Mutating a nanobody against a Pricia T9SS sorting domain

A phenylalanine in a loop, flanked by a valine and a glycine, is the landmark of this site. The target is a T9SS type A sorting domain-containing protein from Pricia, possibly just one domain of it, and the binder is a nanobody. All structures and binding effects here are a model's predictions, and nothing is measured.

Target sequence: MRIFYFSLFLLLTFTLTAQEPADFLNGRKLGTSEVKLYPNPTFGGVVNILTQANADKEITVYDVFGEVVLKDQINGKTLDVSRLAPGVYVLQISEGQQTITRKLVVK

Starting nanobody: QVQLVESGGGLVRTGGSLRLSCAASGSTFSIEIAKWYRQAPGLQREWIATIFAGGISLYASSVEGRFTGSRENEETVYLYLNNLEPEDTAVYYCEVKLFGTDPSYWGQGTQVTVSS

Structure prediction before any mutation:
């Protein structure tokens, strides 16, 4: 049955498309809602955390070692980061039942 | 009692890859933060990666671009070591903080040896 060779060939090509594990290895987000954090990098002052809901947020800021260096509750989009030294941080943004993380670079 | 188990170390050639695993057992709390360290003979322990809840990971400059942290589930994190070099030879340790706890927990370490 020469027609079934075509079907077998399609199966081989189909398996090649299943090799995208590298996207998972890059810390790919788990289908979370889009969150905009800007400016990033920042030179201090205020950063904006824009979410679809724009509801009240609890913000926890961690240093690279996972220590809390800033904790704040905001009812808009602005977070004051003027106290943060230059470095890399992780923001944990809790809004409603959702928790989202974003990297912040302070220069 | 919470117990941490690191695994996945071994002997690999320069340019090779390994996947380290850090699994917490004996707790109802999930991993909040996982940190990876390494210690070569005669050197101080070096921080190399922090893996946060929500999939963000941060790395020391010595390993950035080569090492990748990920979370498998609430109790297990991985560290993928790629493009390994002889200077990556060390015992690798995992330290975790669980949600709702103050103390962190350490594993016994897993040996990584990179041959030329």
């Amino acid at each position: 049955m020469r027609i079934f060779y075509f079907s077998l060939f399609l199966l081989l090509t189909f398996t090649l498309t299943a090799q995208e594990p590298a996207d998972f290895l890059n810390g790919r987000k788990l289908g979370t809602s889009e969150v905009k954090l800007y400016p990033n990098p920042t030179f201090g002052g205020v950063v904006n955390i824009l979410t679809q809901a724009n509801a009240d947020k609890e913000i926890t800021v961690y240093d690279v070692f996972g220590e809390v260096v800033l904790k704040d509750q905001i009812n808009g989009k602005t977070l004051d980061v003027s106290r943060l030294a230059p470095g890399v941080y992780v923001l944990q943004i809790s809004e409603g039942q959702q928790t989202i993380t974003r990297k912040l670079v302070v220069k | 009692q919470v117990q941490l188990v690191e695994s996945g170390g071994g002997l690999v050639r320069t340019g090779g890859s390994l996947r380290l695993s850090c699994a917490a057992s004996g707790s109802t709390f999930s991993i909040e933060i996982a940190k990876w360290y390494r210690q070569a003979p005669g050197l101080q322990r070096e921080w190399i990666a922090t893996i946060f809840a929500g999939g963000i990971s941060l790395y020391a400059s010595s390993v950035e671009g080569r090492f990748t942290g990920s979370r498998e589930n609430e109790e297990t994190v991985y560290l993928y070591l790629n493009n390994l070099e002889p200077e990556d030879t060390a015992v690798y340790y995992c330290e975790v903080k669980l949600f709702g706890t103050d103390p962190s927990y350490w594993g016994q370490g897993t040996q990584v040896t990179v041959s030329s």

Numbering runs sequentially along each chain, with no antibody scheme. At the start, the binder's K35, W47 and T50 meet the target's V64 and F65, while its I33, F52, I56 and L58 rest mainly on the neighboring strands. All mutations are in the binder.

Mutant 1. Grafting E to D at position 32, G to I at 54 and I to V at 56 onto the starting design is predicted to loosen its grip. The mutant cannot be placed reliably on the target. Shorter side chains may fall short of the target's Y62, which E32 hydrogen-bonds, and of its V90, T101 and R102, which I56 covers.

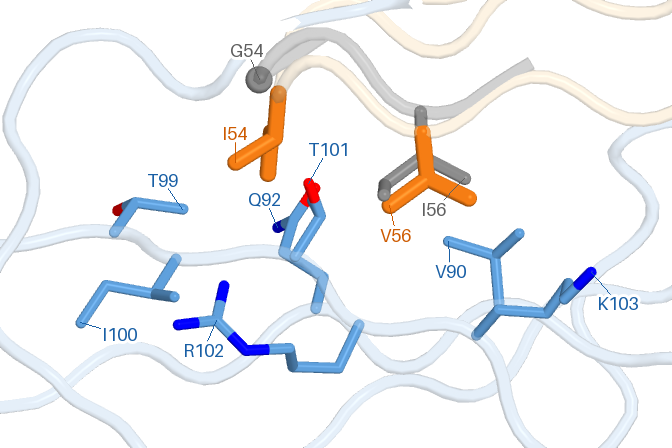
Mutations at 54 and 56 overlaid on the earlier pose near target V90, T101 and R102, with old side chains gray, new ones orange and target residues blue. Each close-up shows one of several predicted models, with close polar atoms joined by dashes; the text goes by what most predictions agree on, which may be fewer bonds.

Mutant 2. T to E at position 50, G to F at 54 and I to L at 56, all in CDR2, are predicted to strongly disfavor binding. No trustworthy pose emerges. T50 donates a hydrogen bond to the backbone of the target's V64, which a charged glutamate is poorly equipped to do, though any of the mutations could be responsible.

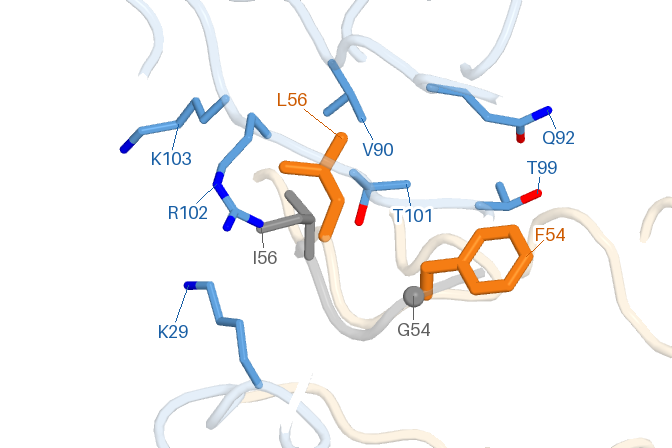
Mutations at 54 and 56 overlaid on the earlier pose near target V90, T101 and R102.

Mutant 3. When I to V at position 33 and G to S at 54 are applied, predicted contact with the target weakens sharply. Placement is again uncertain. I33 lies against the target's Y62 and G66, so trimming it may leave a gap. G54 only grazes the target's T101, but its flexibility may matter to the turn in CDR2.

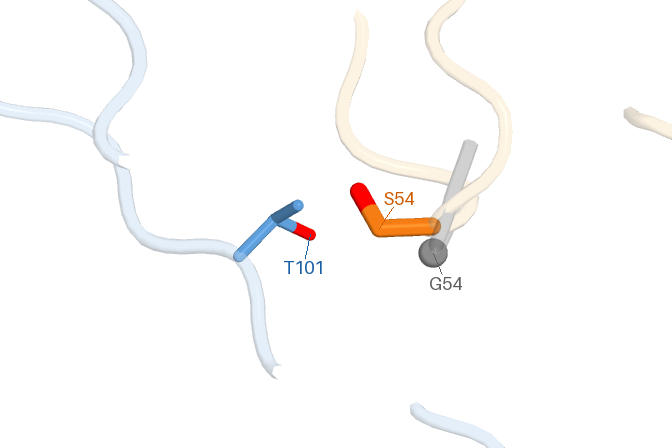
G to S at 54 overlaid on the earlier pose beside target T101.

Mutant 4. As a result of E to N at position 32, affinity is predicted to rise. This CDR1 residue trades its hydrogen bond to the target's Y62 for one to Q92, and the pose shifts. A neutral amide can both donate and accept, which plausibly suits a glutamine partner. In the new pose, the binder's K35 also forms a salt bridge with the target's E67. This mutant becomes the running best.

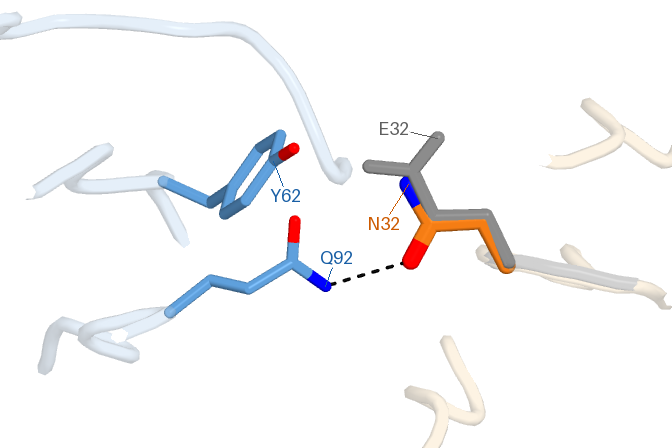
E to N at 32 with target Y62 and Q92, the old binder overlaid on the new pose.

Mutant 5. With K to F at position 35 and T to Y at 50 installed, the nanobody is expected to be a far inferior binder. Its pose is unresolved. K35 lies along the target's F65, hydrogen-bonds its backbone and pairs with E67, and phenylalanine can supply neither polar interaction. Tyrosine may also crowd the spot where T50 meets the target's V64.

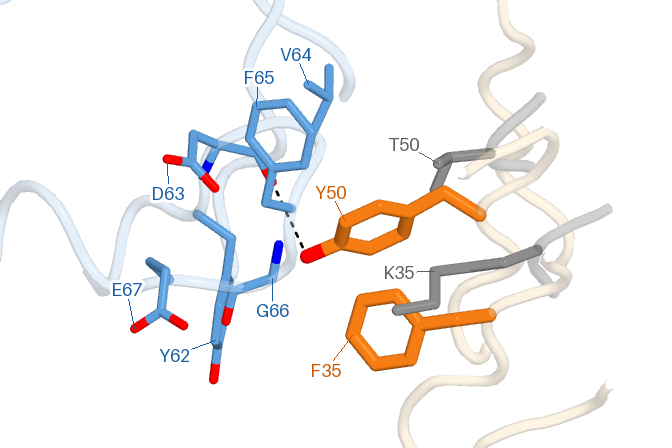
Mutations at 35 and 50 beside target V64, F65 and E67.

Mutant 6. In the presence of T to D at position 50 and L to F at 58, predicted binding appears about the same. D50 touches the target's F65 but gives up the backbone bond to V64, and the binder's K35 loses its salt bridge. F58 keeps the target's V64 and V88 and adds V90, while the binder's F52 gains V64. Better nonpolar packing may offset the polar losses. Neither mutation is kept.

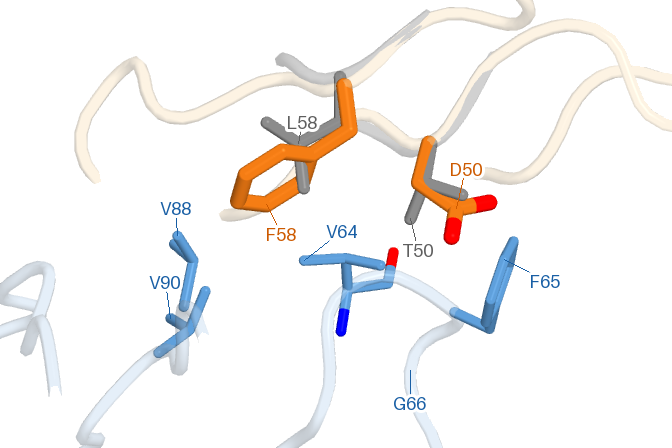
Mutations at 50 and 58 with target V64, F65, V88 and V90, the old binder overlaid on the new pose.

Mutant 7. Grafting I to D at position 33, F to W at 52 and F to H at 99 onto the running best is predicted to loosen its grip greatly. No dependable pose is found. I33 and F52 share the target's Y62 and G66, a surface that probably takes poorly to a charge or a larger ring. The mutation at 99 also alters the CDR3 contact with the target's Q92.

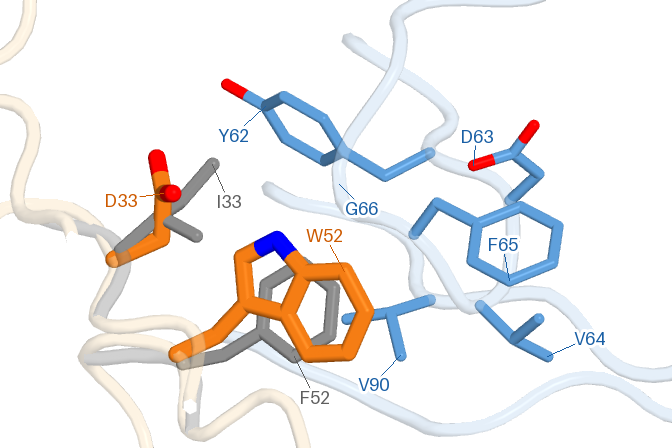
Mutations at 33 and 52 overlaid on the earlier pose near target Y62, G66 and V90.

Mutant 8. T to I at position 28, K to Y at 35 and T to I at 50 are predicted to disfavor binding heavily. The binder's position is in doubt. T28 bonds to the target's N26 through its backbone, which isoleucine could in principle preserve. The likelier costs are the charge of K35 and the hydroxyl of T50, both directed at the target's loop.

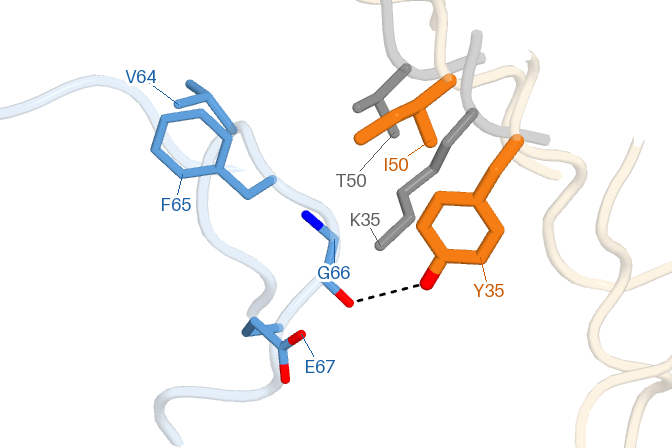
Mutations at 35 and 50 facing the target loop from V64 to E67.

Mutant 9. When N to I at position 32, F to L at 52 and G to P at 54 are applied, modelled contact weakens greatly. No pose is credible. Isoleucine cannot make the hydrogen bond to the target's Q92, leucine offers less surface to its Y62, G66 and V90, and proline may distort CDR2.

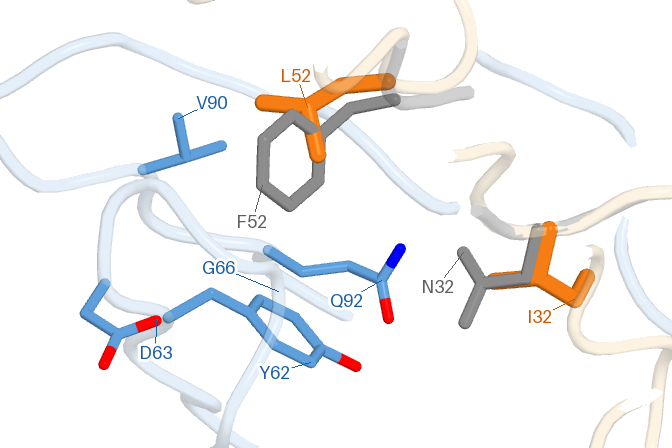
Mutations at 32 and 52 overlaid on the earlier pose near target Y62, V90 and Q92.

Mutant 10. As a result of F to Y at position 52, I to W at 56 and F to M at 99, much of the predicted affinity is lost. With the pose uncertain, the cause is open. A hydroxyl at 52 may be unwelcome near the target's V90, and tryptophan may not fit where I56 spans its V90 and T101 to K103.

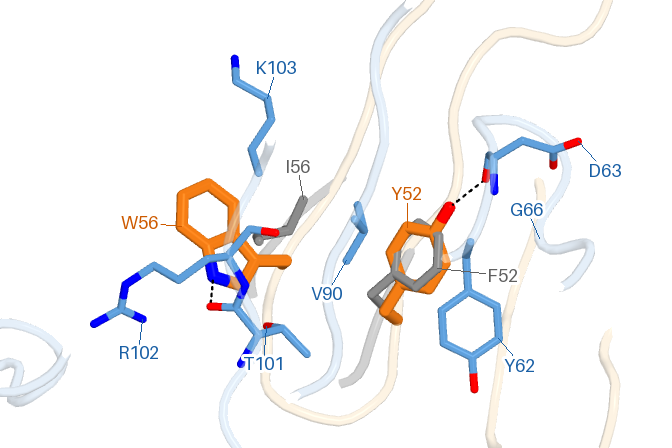
Mutations at 52 and 56 near target Y62, V90 and T101 to K103.

Mutant 11. With I to L at position 56 installed, the nanobody is expected to be an inferior binder. Leucine keeps the target's V90 and K103 but lets go of T101 and R102. The pose shifts, and a backbone bond to T101 passes from the binder's A53 to G54. The two side chains are isomers, so shape seems to matter: branching near the backbone apparently fits this strand better.

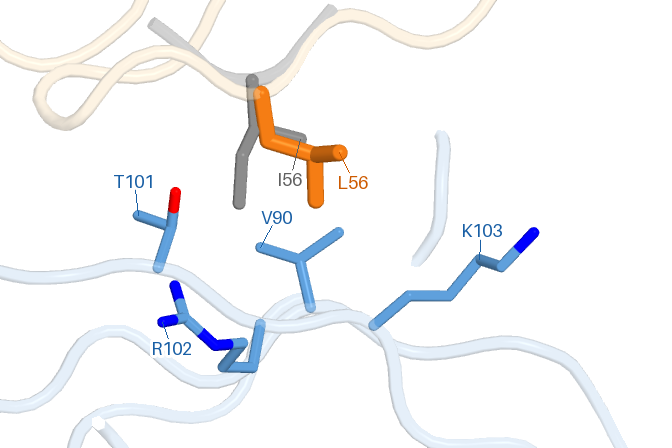
I to L at 56 with target V90 and T101 to K103, the old binder overlaid on the new pose.

Mutant 12. In the presence of F to N at position 29 and F to W at 99, predicted binding appears greatly enhanced. F99 rests on the target's Q92, whereas W99 reaches its L25 and N26. The binder's S30 gains both of those residues, and its N32 gains L25. Position 29 only brushes the target's N26 before and after, so the larger ring is the likelier cause, though it is not tested alone. Both mutations join the running best.

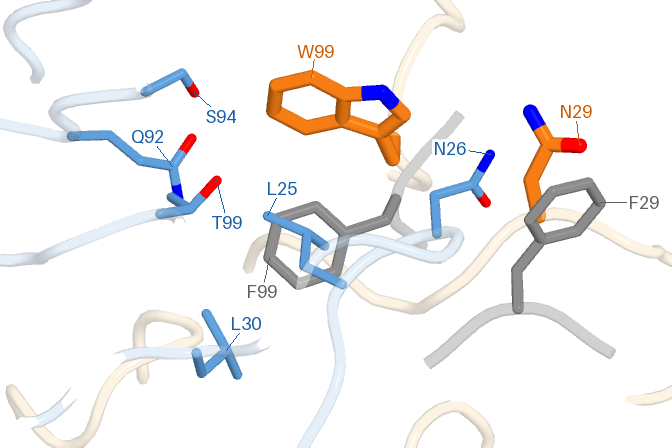
Mutations at 29 and 99 with target L25, N26 and Q92.

Mutant 13. Grafting S to G at position 30, A to P at 53 and L to F at 58 onto the running best is predicted to improve its grip. F58 extends from the target's V64 and V88 to V90 and K103, and the binder's W99 settles against the target's Q92 and T99.

Much is given up too. G30 drops the contacts with the target's L25 and N26, and P53 loses its L25, L30 and the backbone bond to T101. The binder's N32 parts from the target's L25 and Y62, and its I56 from V90. Broader aromatic coverage or a stiffer CDR2 may compensate, but the contacts do not fully explain the gain. All three mutations are carried forward.

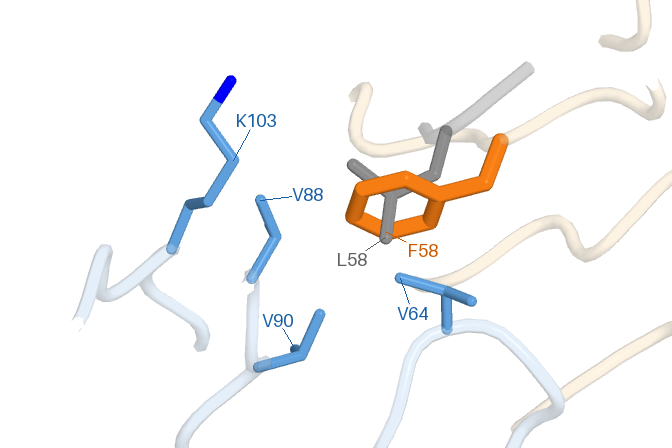
L to F at 58 with target V64, V88, V90 and K103.

Mutant 14. T to Y at position 50 and F to L at 52, both in CDR2, are predicted to strongly disfavor binding. The model settles on no reliable pose. A bulky ring replaces the small hydrogen-bond donor at the target's V64, while the ring covering its Y62, G66 and V90 disappears. Either could be enough.

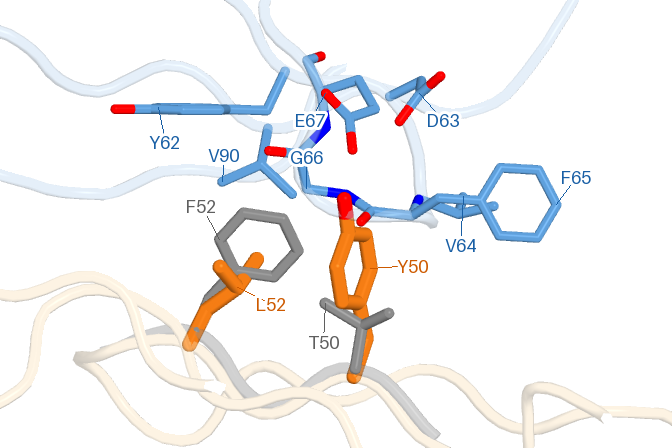
Mutations at 50 and 52 overlaid on the earlier pose near target Y62, V64, G66 and V90.

Mutant 15. When T to V at position 50, F to L at 52 and K to R at 97 are applied, predicted contact weakens markedly. V50 touches the target's F65 but has no hydroxyl for the V64 backbone, and L52 no longer reaches the target's G66. The binder also loses the N32 bond to Q92, the K35 contact with F65 and the I56 contact with R102. R97 forms a salt bridge with the target's E67, which K97 hardly reaches, and the binder's P53 and I56 gain the target's Q92 and V90, respectively. These additions apparently cannot repay the losses.

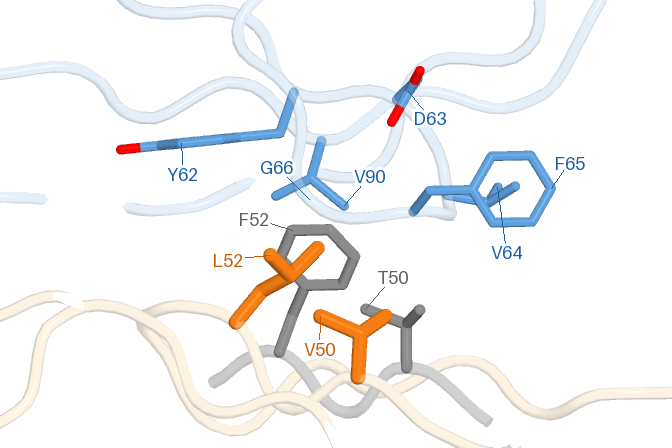
Mutations at 50 and 52 with target Y62, V64, F65, G66 and V90.

Mutant 16. As a result of F to I at both positions 52 and 58, predicted affinity falls steeply. The pose becomes uncertain. The two rings together cover the target's Y62, V64, G66, V88, V90 and K103, and isoleucines are probably too small to do the same.

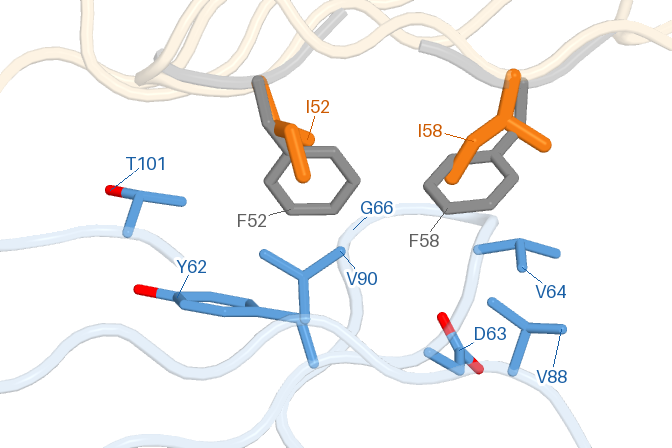
Mutations at 52 and 58 overlaid on the earlier pose near target Y62, V64, V88 and V90.

The overall best is mutant 13, which has a confidently modelled interface and is predicted to bind far better than the start. It carries N29, G30, N32, P53, F58 and W99.

Final nanobody: QVQLVESGGGLVRTGGSLRLSCAASGSTNGINIAKWYRQAPGLQREWIATIFPGGISFYASSVEGRFTGSRENEETVYLYLNNLEPEDTAVYYCEVKLWGTDPSYWGQGTQVTVSS

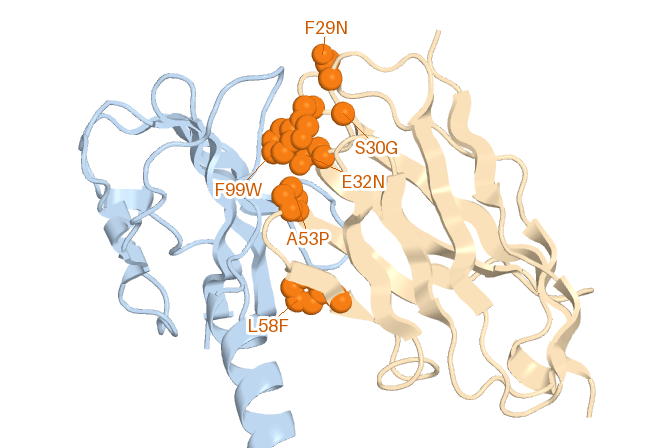
The final complex, with the target pale blue, the binder pale orange and side chains that differ from the start as orange spheres.

At the target's loop, the predictions favor K35 for the F65 backbone and E67, the small hydroxyl of T50 for the V64 backbone, and framework W47 against F65. On the strands they favor nonpolar cover: I33 and F52 over the target's Y62 and G66, F58 over its valines, and I56 along T101 to K103. At the target's Q92 and T99, they favor a neutral amide at binder position 32 and a large ring at 99.

They argue against leucine at 56, aromatics at 35, bulky or nonpolar residues at 50, and replacing I33, F52 or G54. Only the mutations to N32 and L56 are tested alone, so the other preferences are inferences from combined mutations.